Researcher: The target is a nuclear transport factor 2 family protein from Cellvibrionales.

Target sequence: MNTEFVEAYYQTYNSEDPVALSQFYHDDVELSSSQGTQVGVDSILDTYRYLISIFNDQMTPEKITIKGDQVEVMISDRFTAKVNVDDFMGMALAAGDSFTLKLRGIYTVVDEKFKTIVIEQVE

Starting nanobody: EVQLQASGGGFVQPGGSLRLSCAASGSTISSYNIGWFRQAPGKEREFVSAILVYGGGSSYYADSVKGRFTISRDNSKNTVYLQMNSLRAEDTATYYCAPFLGPYMEVPDKYWGQGTQVTVSS

Modelled complex:
Amino acid sequence: MNTEFVEAYYQTYNSEDPVALSQFYHDDVELSSSQGTQVGVDSILDTYRYLISIFNDQMTPEKITIKGDQVEVMISDRFTAKVNVDDFMGMALAAGDSFTLKLRGIYTVVDEKFKTIVIEQVE
Amino acid sequence: EVQLQASGGGFVQPGGSLRLSCAASGSTISSYNIGWFRQAPGKEREFVSAILVYGGGSSYYADSVKGRFTISRDNSKNTVYLQMNSLRAEDTATYYCAPFLGPYMEVPDKYWGQGTQVTVSS
Repeated sequence: MNTEFVEAYYQTYNSEDPVALSQFYHDDVELSSSQGTQVGVDSILDTYRYLISIFNDQMTPEKITIKGDQVEVMISDRFTAKVNVDDFMGMALAAGDSFTLKLRGIYTVVDEKFKTIVIEQVE
Repeated sequence: EVQLQASGGGFVQPGGSLRLSCAASGSTISSYNIGWFRQAPGKEREFVSAILVYGGGSSYYADSVKGRFTISRDNSKNTVYLQMNSLRAEDTATYYCAPFLGPYMEVPDKYWGQGTQVTVSS
């Protein structure tokens, strides 16, 4: 597993293609965040489908660090509203409005698929 | 702006059941993914369950509660429920409901409210 694999993952994420994206996850992948752990590729894809129904969600890897089977990525995650959103966590968004989150992702890769993912918002 | 109020906690014996309610005001519950979270004394808040808007209201559970807890949504009452069966001592915690945003966004502190206490004891 190398930097090109990680970059291909984000390119696929940004393509808004859940079927293609699913190929990067083990069936029993675990994704952990401040909101808890989601288990299973279907759980992750359900959240992804919801997000892309409201936003164009573009992730840019800004720094990739690989140690063995573990990858750390500093991510700039830009959300652009596709529709008007009256109340998204205290924000009213018009279609076309955007905001950016800074994230840290920590991934464990097994057999060229993500087995565990930890996401933290850093800004 | 949505406001969420968790209620329905109480004292229950091991093996018992409770139903928690997450009532929304200021907006419609049907526009939000809603999660249940819990915090026991001296522990970090943890995810319990979530119900999503799309896909027929897909539901997710922490492994520790699968098969015992059921999340549901009643749009006519603007409320999300958590049915908790086969309760155990380790389920003792303050339970909170909040918007569930998946892994990318932290929920602002104002959404966490006071929660509702669940105590499972003999």

Modeller: All structures and binding outcomes here are computed predictions, not measurements.

Researcher: The binder's F100, in CDR3, rests against target Q35 and Q38. Would binding suffer with F100G?

Modeller: Yes, predicted binding suffers badly, and no reliable pose emerges. Glycine probably both removes packing and loosens the loop.

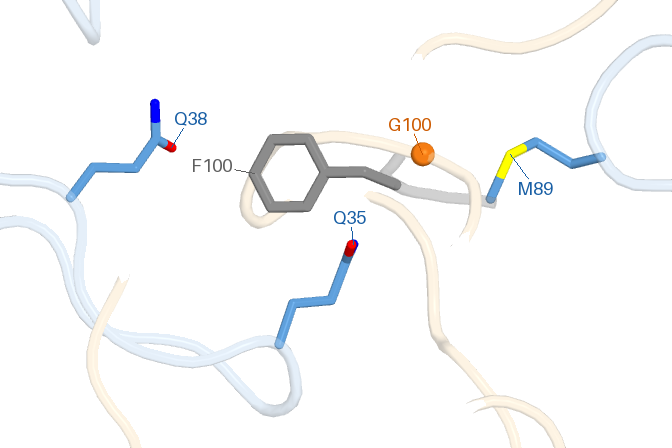
F100G beside target Q35, Q38 and M89, with the old side chain gray, the new orange and target residues blue. Only one of the repeated predictions is pictured each time, with dashes for its possible hydrogen bonds; the discussion ignores those that don't recur across predictions.

Researcher: Binder Y54 in CDR2 lies against target R49 and Y50, and E106 in CDR3 against target Q121. Is Y54L/E106Y expected to keep, gain or lose binding?

Modeller: It is likely to lose a great deal. With no dependable pose, neither replacement can be singled out.

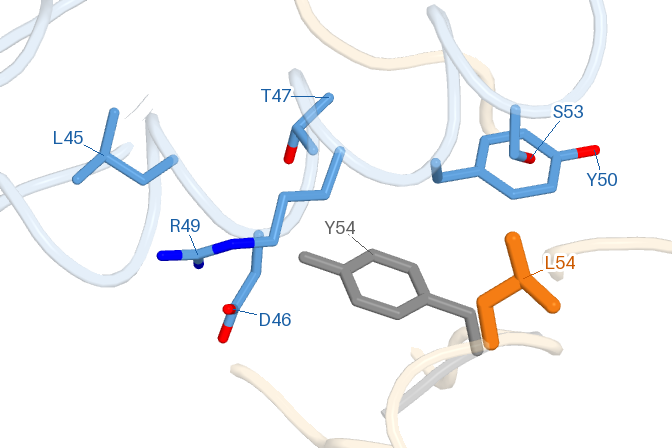
Y54L near target D46, R49, Y50 and S53.

Researcher: Binder S31 in CDR1 only grazes target Y50. Any penalty from S31E?

Modeller: Yes, a large predicted penalty, with no settled pose. So faint a contact doesn't explain it, though the added negative charge may be unwelcome on this acidic target.

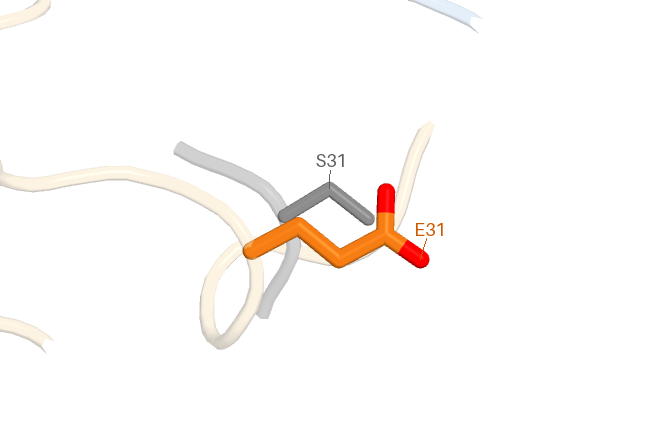
S31E, with no target residue close enough to draw.

Researcher: Binder S58 in CDR2 hydrogen-bonds to target D46. Would S58G hurt?

Modeller: Yes, modelled binding weakens and the pose becomes uncertain. Losing the hydroxyl or gaining flexibility could be responsible.

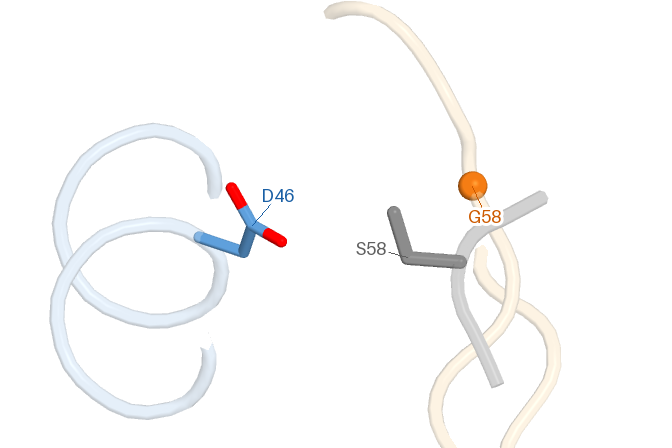
S58G beside target D46.

Researcher: In CDR1, S31 brushes target Y50 and N33 packs against it. How is S31N/N33P expected to fare?

Modeller: It is likely to gain binding, and becomes the working design. Both positions keep the same contacts, which leaves the gain unexplained. Proline may steady the loop, but its effect isn't isolated.

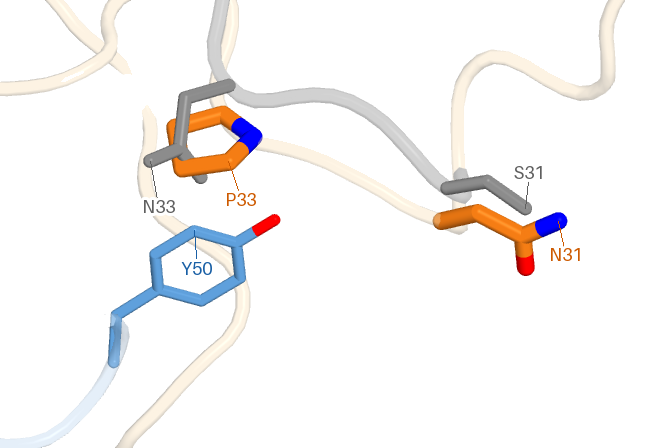
S31N/N33P beside target Y50.

Researcher: Binder N31 still just reaches target Y50. Any cost to N31M?

Modeller: None predicted, and no bonus either, so N31 stays. Methionine also only grazes target Y50, while binder V53 loses its packing there. Extra hydrophobic bulk at this edge seems to add nothing.

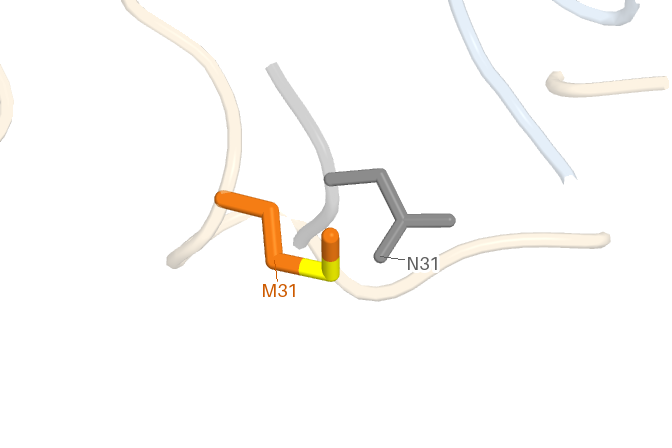
N31M, with no target residue near enough to show.

Researcher: Binder F100 now leans on target Q38. Would binding suffer with F100L?

Modeller: Yes, severely in the prediction, with no trustworthy pose. In this sequence context, leucine apparently cannot stand in for the ring.

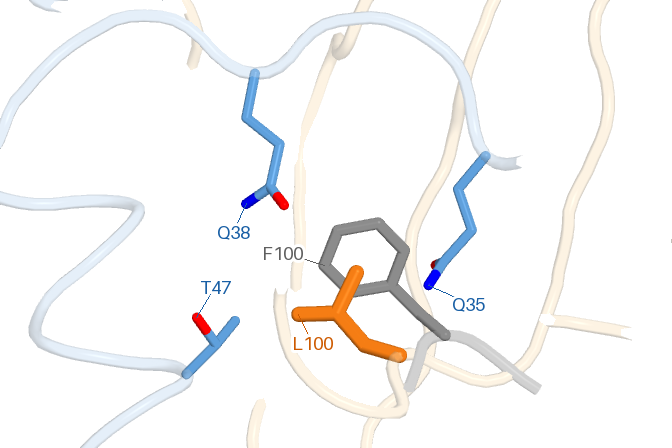
F100L near target Q35, Q38 and T47.

Researcher: Binder S58 skims target D46. In CDR3, G102 makes a backbone hydrogen bond to target Q35, and E106 makes one to target Q121 while packing against it. Does S58T/G102I/E106P keep, gain or lose binding?

Modeller: It is likely to lose heavily. I102 keeps the bond and reaches target L51, F55, F79, F88 and F99, while P106 retains only packing and T58 has no stable contact. The pose shifts, bringing framework E44 and R45 to target T37 as binder P33, L52 and V53 lose contacts. Those losses may outweigh the new hydrophobic packing.

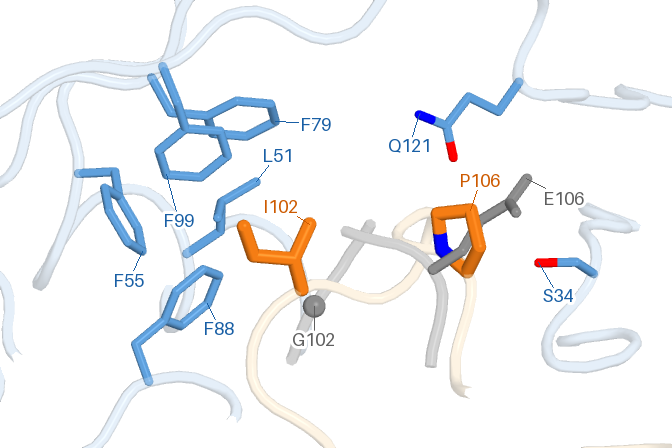
G102I and E106P with target F55, F79, F99 and Q121, the old binder laid onto the new pose.

Researcher: Any penalty from just S58T/E106P, at those same contacts with target D46 and Q121?

Modeller: Yes, a predicted penalty. T58 has no lasting contact, P106 only brushes target S34, L101 and Q121, and binder Y104 leaves target L51. Proline cannot donate a backbone hydrogen bond, which may matter in this context.

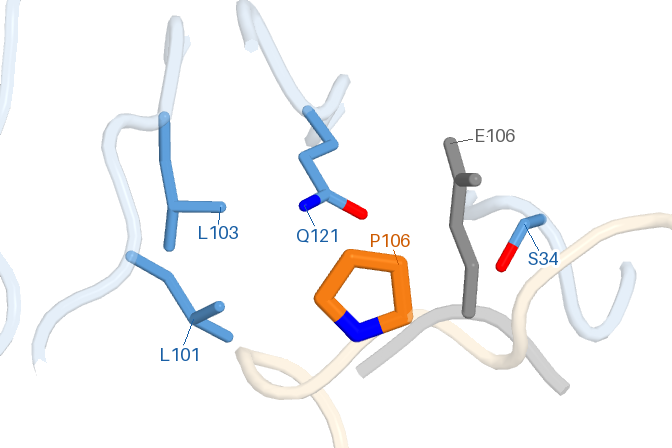
E106P among target S34, L101, L103 and Q121.

Researcher: Binder P33 sits on target Y50, and P103 in CDR3 on target L31 and I119. Would P33I/P103Q harm binding?

Modeller: Yes, predicted binding drops sharply, with no reliable pose. Giving up rigid prolines or putting a polar amide against hydrophobic residues could each contribute.

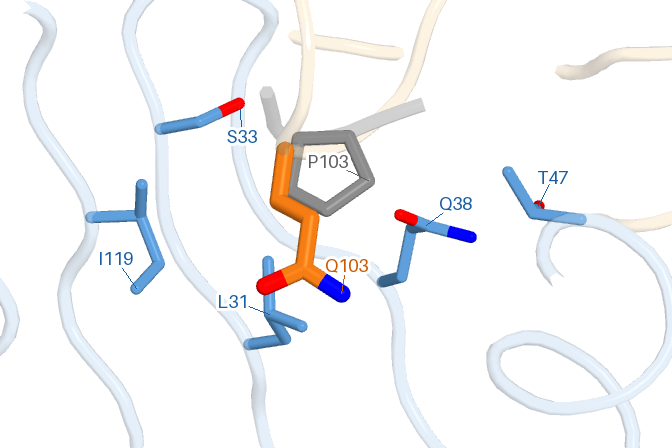
P103Q near target L31, S33 and I119.

Researcher: Binder Y32 in CDR1 grazes target Y50, while Y104 in CDR3 nestles among target Y13, L51, M59, L103 and I119. What is expected of Y32H/Y104H?

Modeller: It is likely to lose binding. H32 lightly touches target Y50 and D87. H104 hydrogen-bonds to target Y13 but packs only against Y13 and M59, so it may fill this hydrophobic pocket less well.

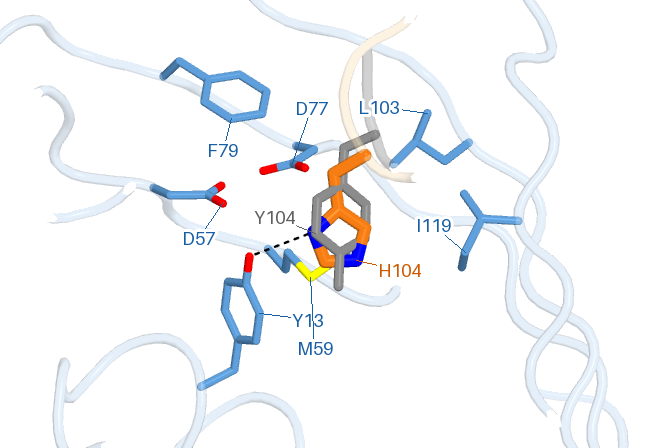
Y104H among target Y13, M59, L103 and I119.

Researcher: Binder Y54 lies against target R49 and Y50. Any penalty from Y54F?

Modeller: Neither penalty nor bonus is predicted, so Y54 stays. Phenylalanine keeps both contacts and adds target S53, suggesting the hydroxyl is dispensable.

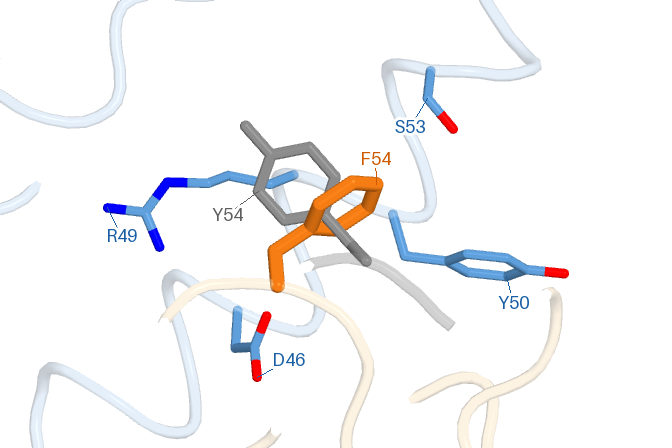
Y54F beside target R49, Y50 and S53.

Researcher: Add to that replacement changes at binder P103, on target L31 and I119, and binder E106, on target Q121. Would Y54F/P103F/E106P suffer?

Modeller: Yes, computed binding weakens. F54 meets target Y50 and S53, F103 meets target Y13, L31 and I44, and P106 meets target L101. The bond to target Q121 goes and binder Y104 leaves target L51, as in S58T/E106P, so the bulkier F103 need not be the cause.

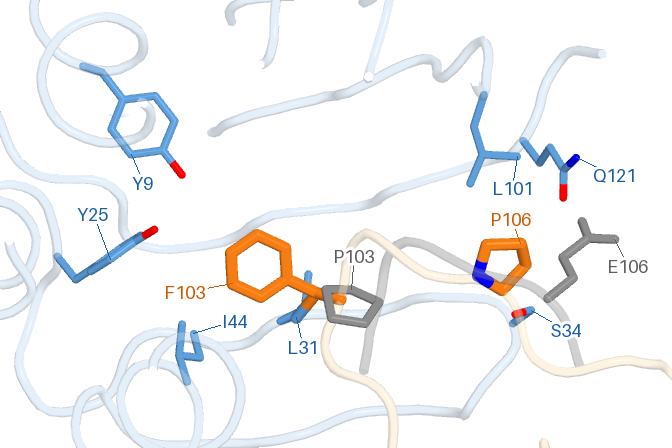
P103F and E106P near target L31, I44, L101 and Q121.

Researcher: Binder F100 contacts target Q38, and Y104 occupies the hydrophobic pocket. Should F100W/Y104D keep, gain or lose binding?

Modeller: It is likely to lose. W100 only skims target Q35 and Q38. D104 packs against target L103 alone and sits near target D57 and D77, so charge repulsion plausibly compounds the lost packing.

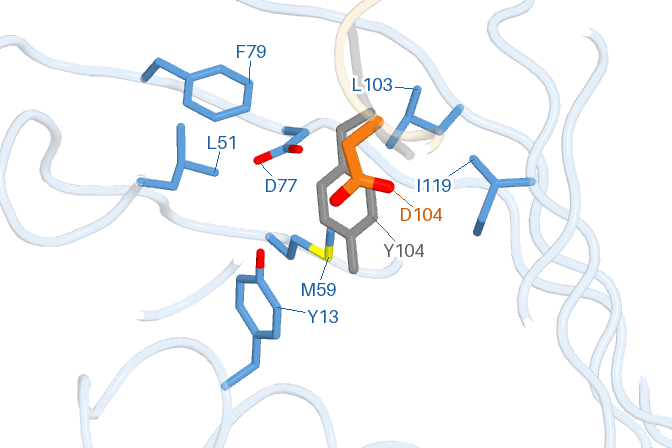
Y104D among target Y13, M59, D77 and L103.

Researcher: Binder S58, F100 and E106 touch target D46, Q38 and Q121 respectively. Any penalty from S58T/F100L/E106P?

Modeller: None; it's a predicted bonus, and this mutant becomes the working design. L100 packs against target Q35, while T58 and P106 make only light contacts. Binder Y32 gains packing on target Y50, F47 on target Q35, and V53 a backbone bond to target D46, though some other contacts go. F100L and S58T/E106P each did harm separately, so the replacements seem to depend on one another.

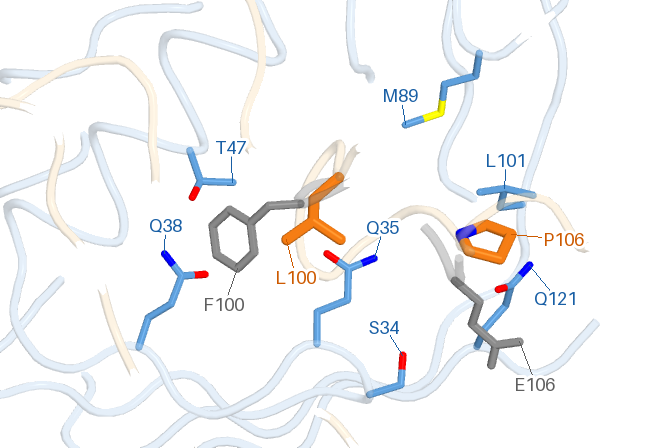
F100L and E106P near target Q35, Q38, L101 and Q121.

Researcher: In CDR3, binder L101 lies against target Y50, L51 and F88, Y104 against target Y13, M59, L103 and I119, and Y111 has no stable partner. Would L101V/Y104F/Y111F hurt?

Modeller: Yes, predicted binding falls steeply, leaving no dependable pose. Valine's shorter reach may contribute, but the replacements can't be separated.

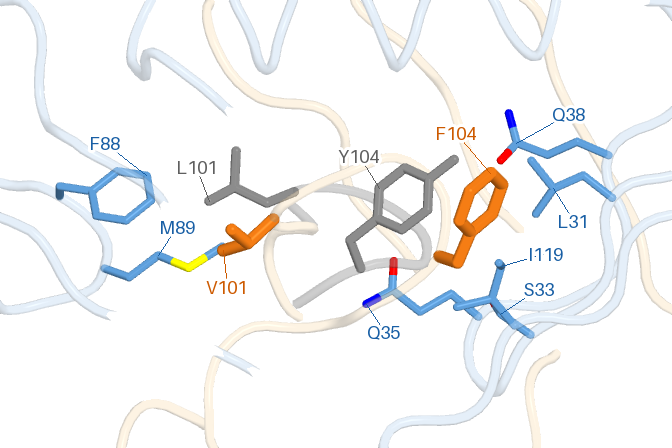
L101V and Y104F laid onto the earlier design's pose, near target L31, Q35, F88 and I119.

Researcher: Binder L101 has those same partners, and G102 bonds through its backbone to target Q35. What is the expectation for L101Y/G102S?

Modeller: It is likely to lose a lot of binding. S102 keeps the bond and touches target L51, but Y101 merely grazes target T47, and binder Y60 loses its bond to target Q35. The leucine's lost hydrophobic packing is a plausible cause.

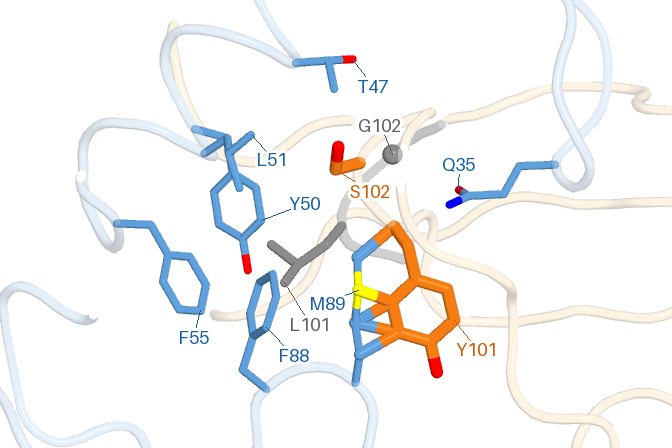
L101Y/G102S among target Q35, T47, Y50, L51 and F88.

Researcher: Binder G102 offers only that bond to target Q35. Any penalty from G102I alone?

Modeller: None; it's a large predicted bonus, and the replacement is kept. I102 holds the bond and packs against target F55, F79 and F99. The pose shifts, with binder V2 and Y32 gaining target F88 as L52, V53 and Y54 lose interactions with target D46. Filling the aromatic cluster probably helps, but only in a suitable setting: the earlier S58T/G102I/E106P mutant fared badly and differs only in having F100.

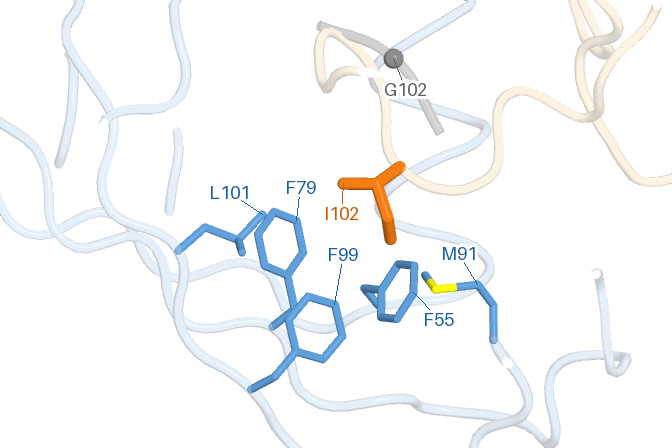
G102I with target F55, F79 and F99, the old binder laid onto the new pose.

Researcher: Which design is best overall?

Modeller: The one carrying S31N/N33P/S58T/F100L/G102I/E106P, predicted to bind far better than the start, with a confidently modelled interface.

Final sequence: EVQLQASGGGFVQPGGSLRLSCAASGSTISNYPIGWFRQAPGKEREFVSAILVYGGGTSYYADSVKGRFTISRDNSKNTVYLQMNSLRAEDTATYYCAPLLIPYMPVPDKYWGQGTQVTVSS

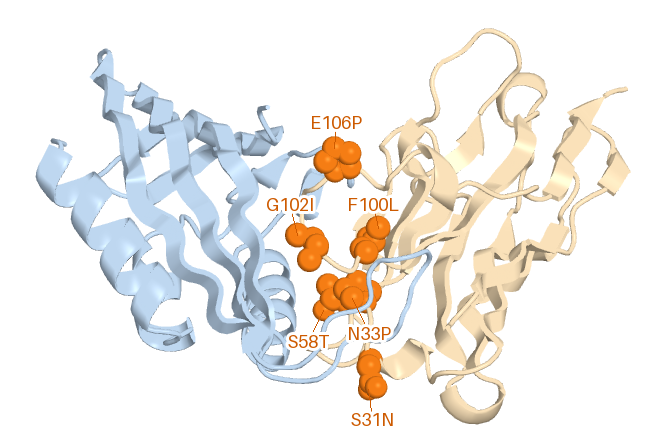
The whole final complex, with the target pale blue, the binder pale orange and side chains that differ from the start as orange spheres.

Researcher: What does this target want from a binder?

Modeller: The predictions favor a hydrophobic CDR3 anchored by backbone hydrogen bonds to target S34 and Q35. Binder L101 meets target V85 and M91, branched I102 fills the phenylalanine cluster, and P103 rests on target T47, Y50 and L51. Aromatic Y104 covers target L31 and I119, and M105 reaches target L101 and L103. Binder L100 is favored together with T58 and P106, and I102 on top of that combination.

Around this core, they favor binder Y32 and P33 against target Y50, an aromatic ring at binder position 54, and a small hydroxyl side chain at 58 for target D46. They disfavor glycine at binder 58 or 100 and glutamate at 31, along with the mutants that put polar or acidic residues at 103 or 104 or replace binder L101. Replacements are best judged in combination, since the same side chain can help or harm depending on its neighbors.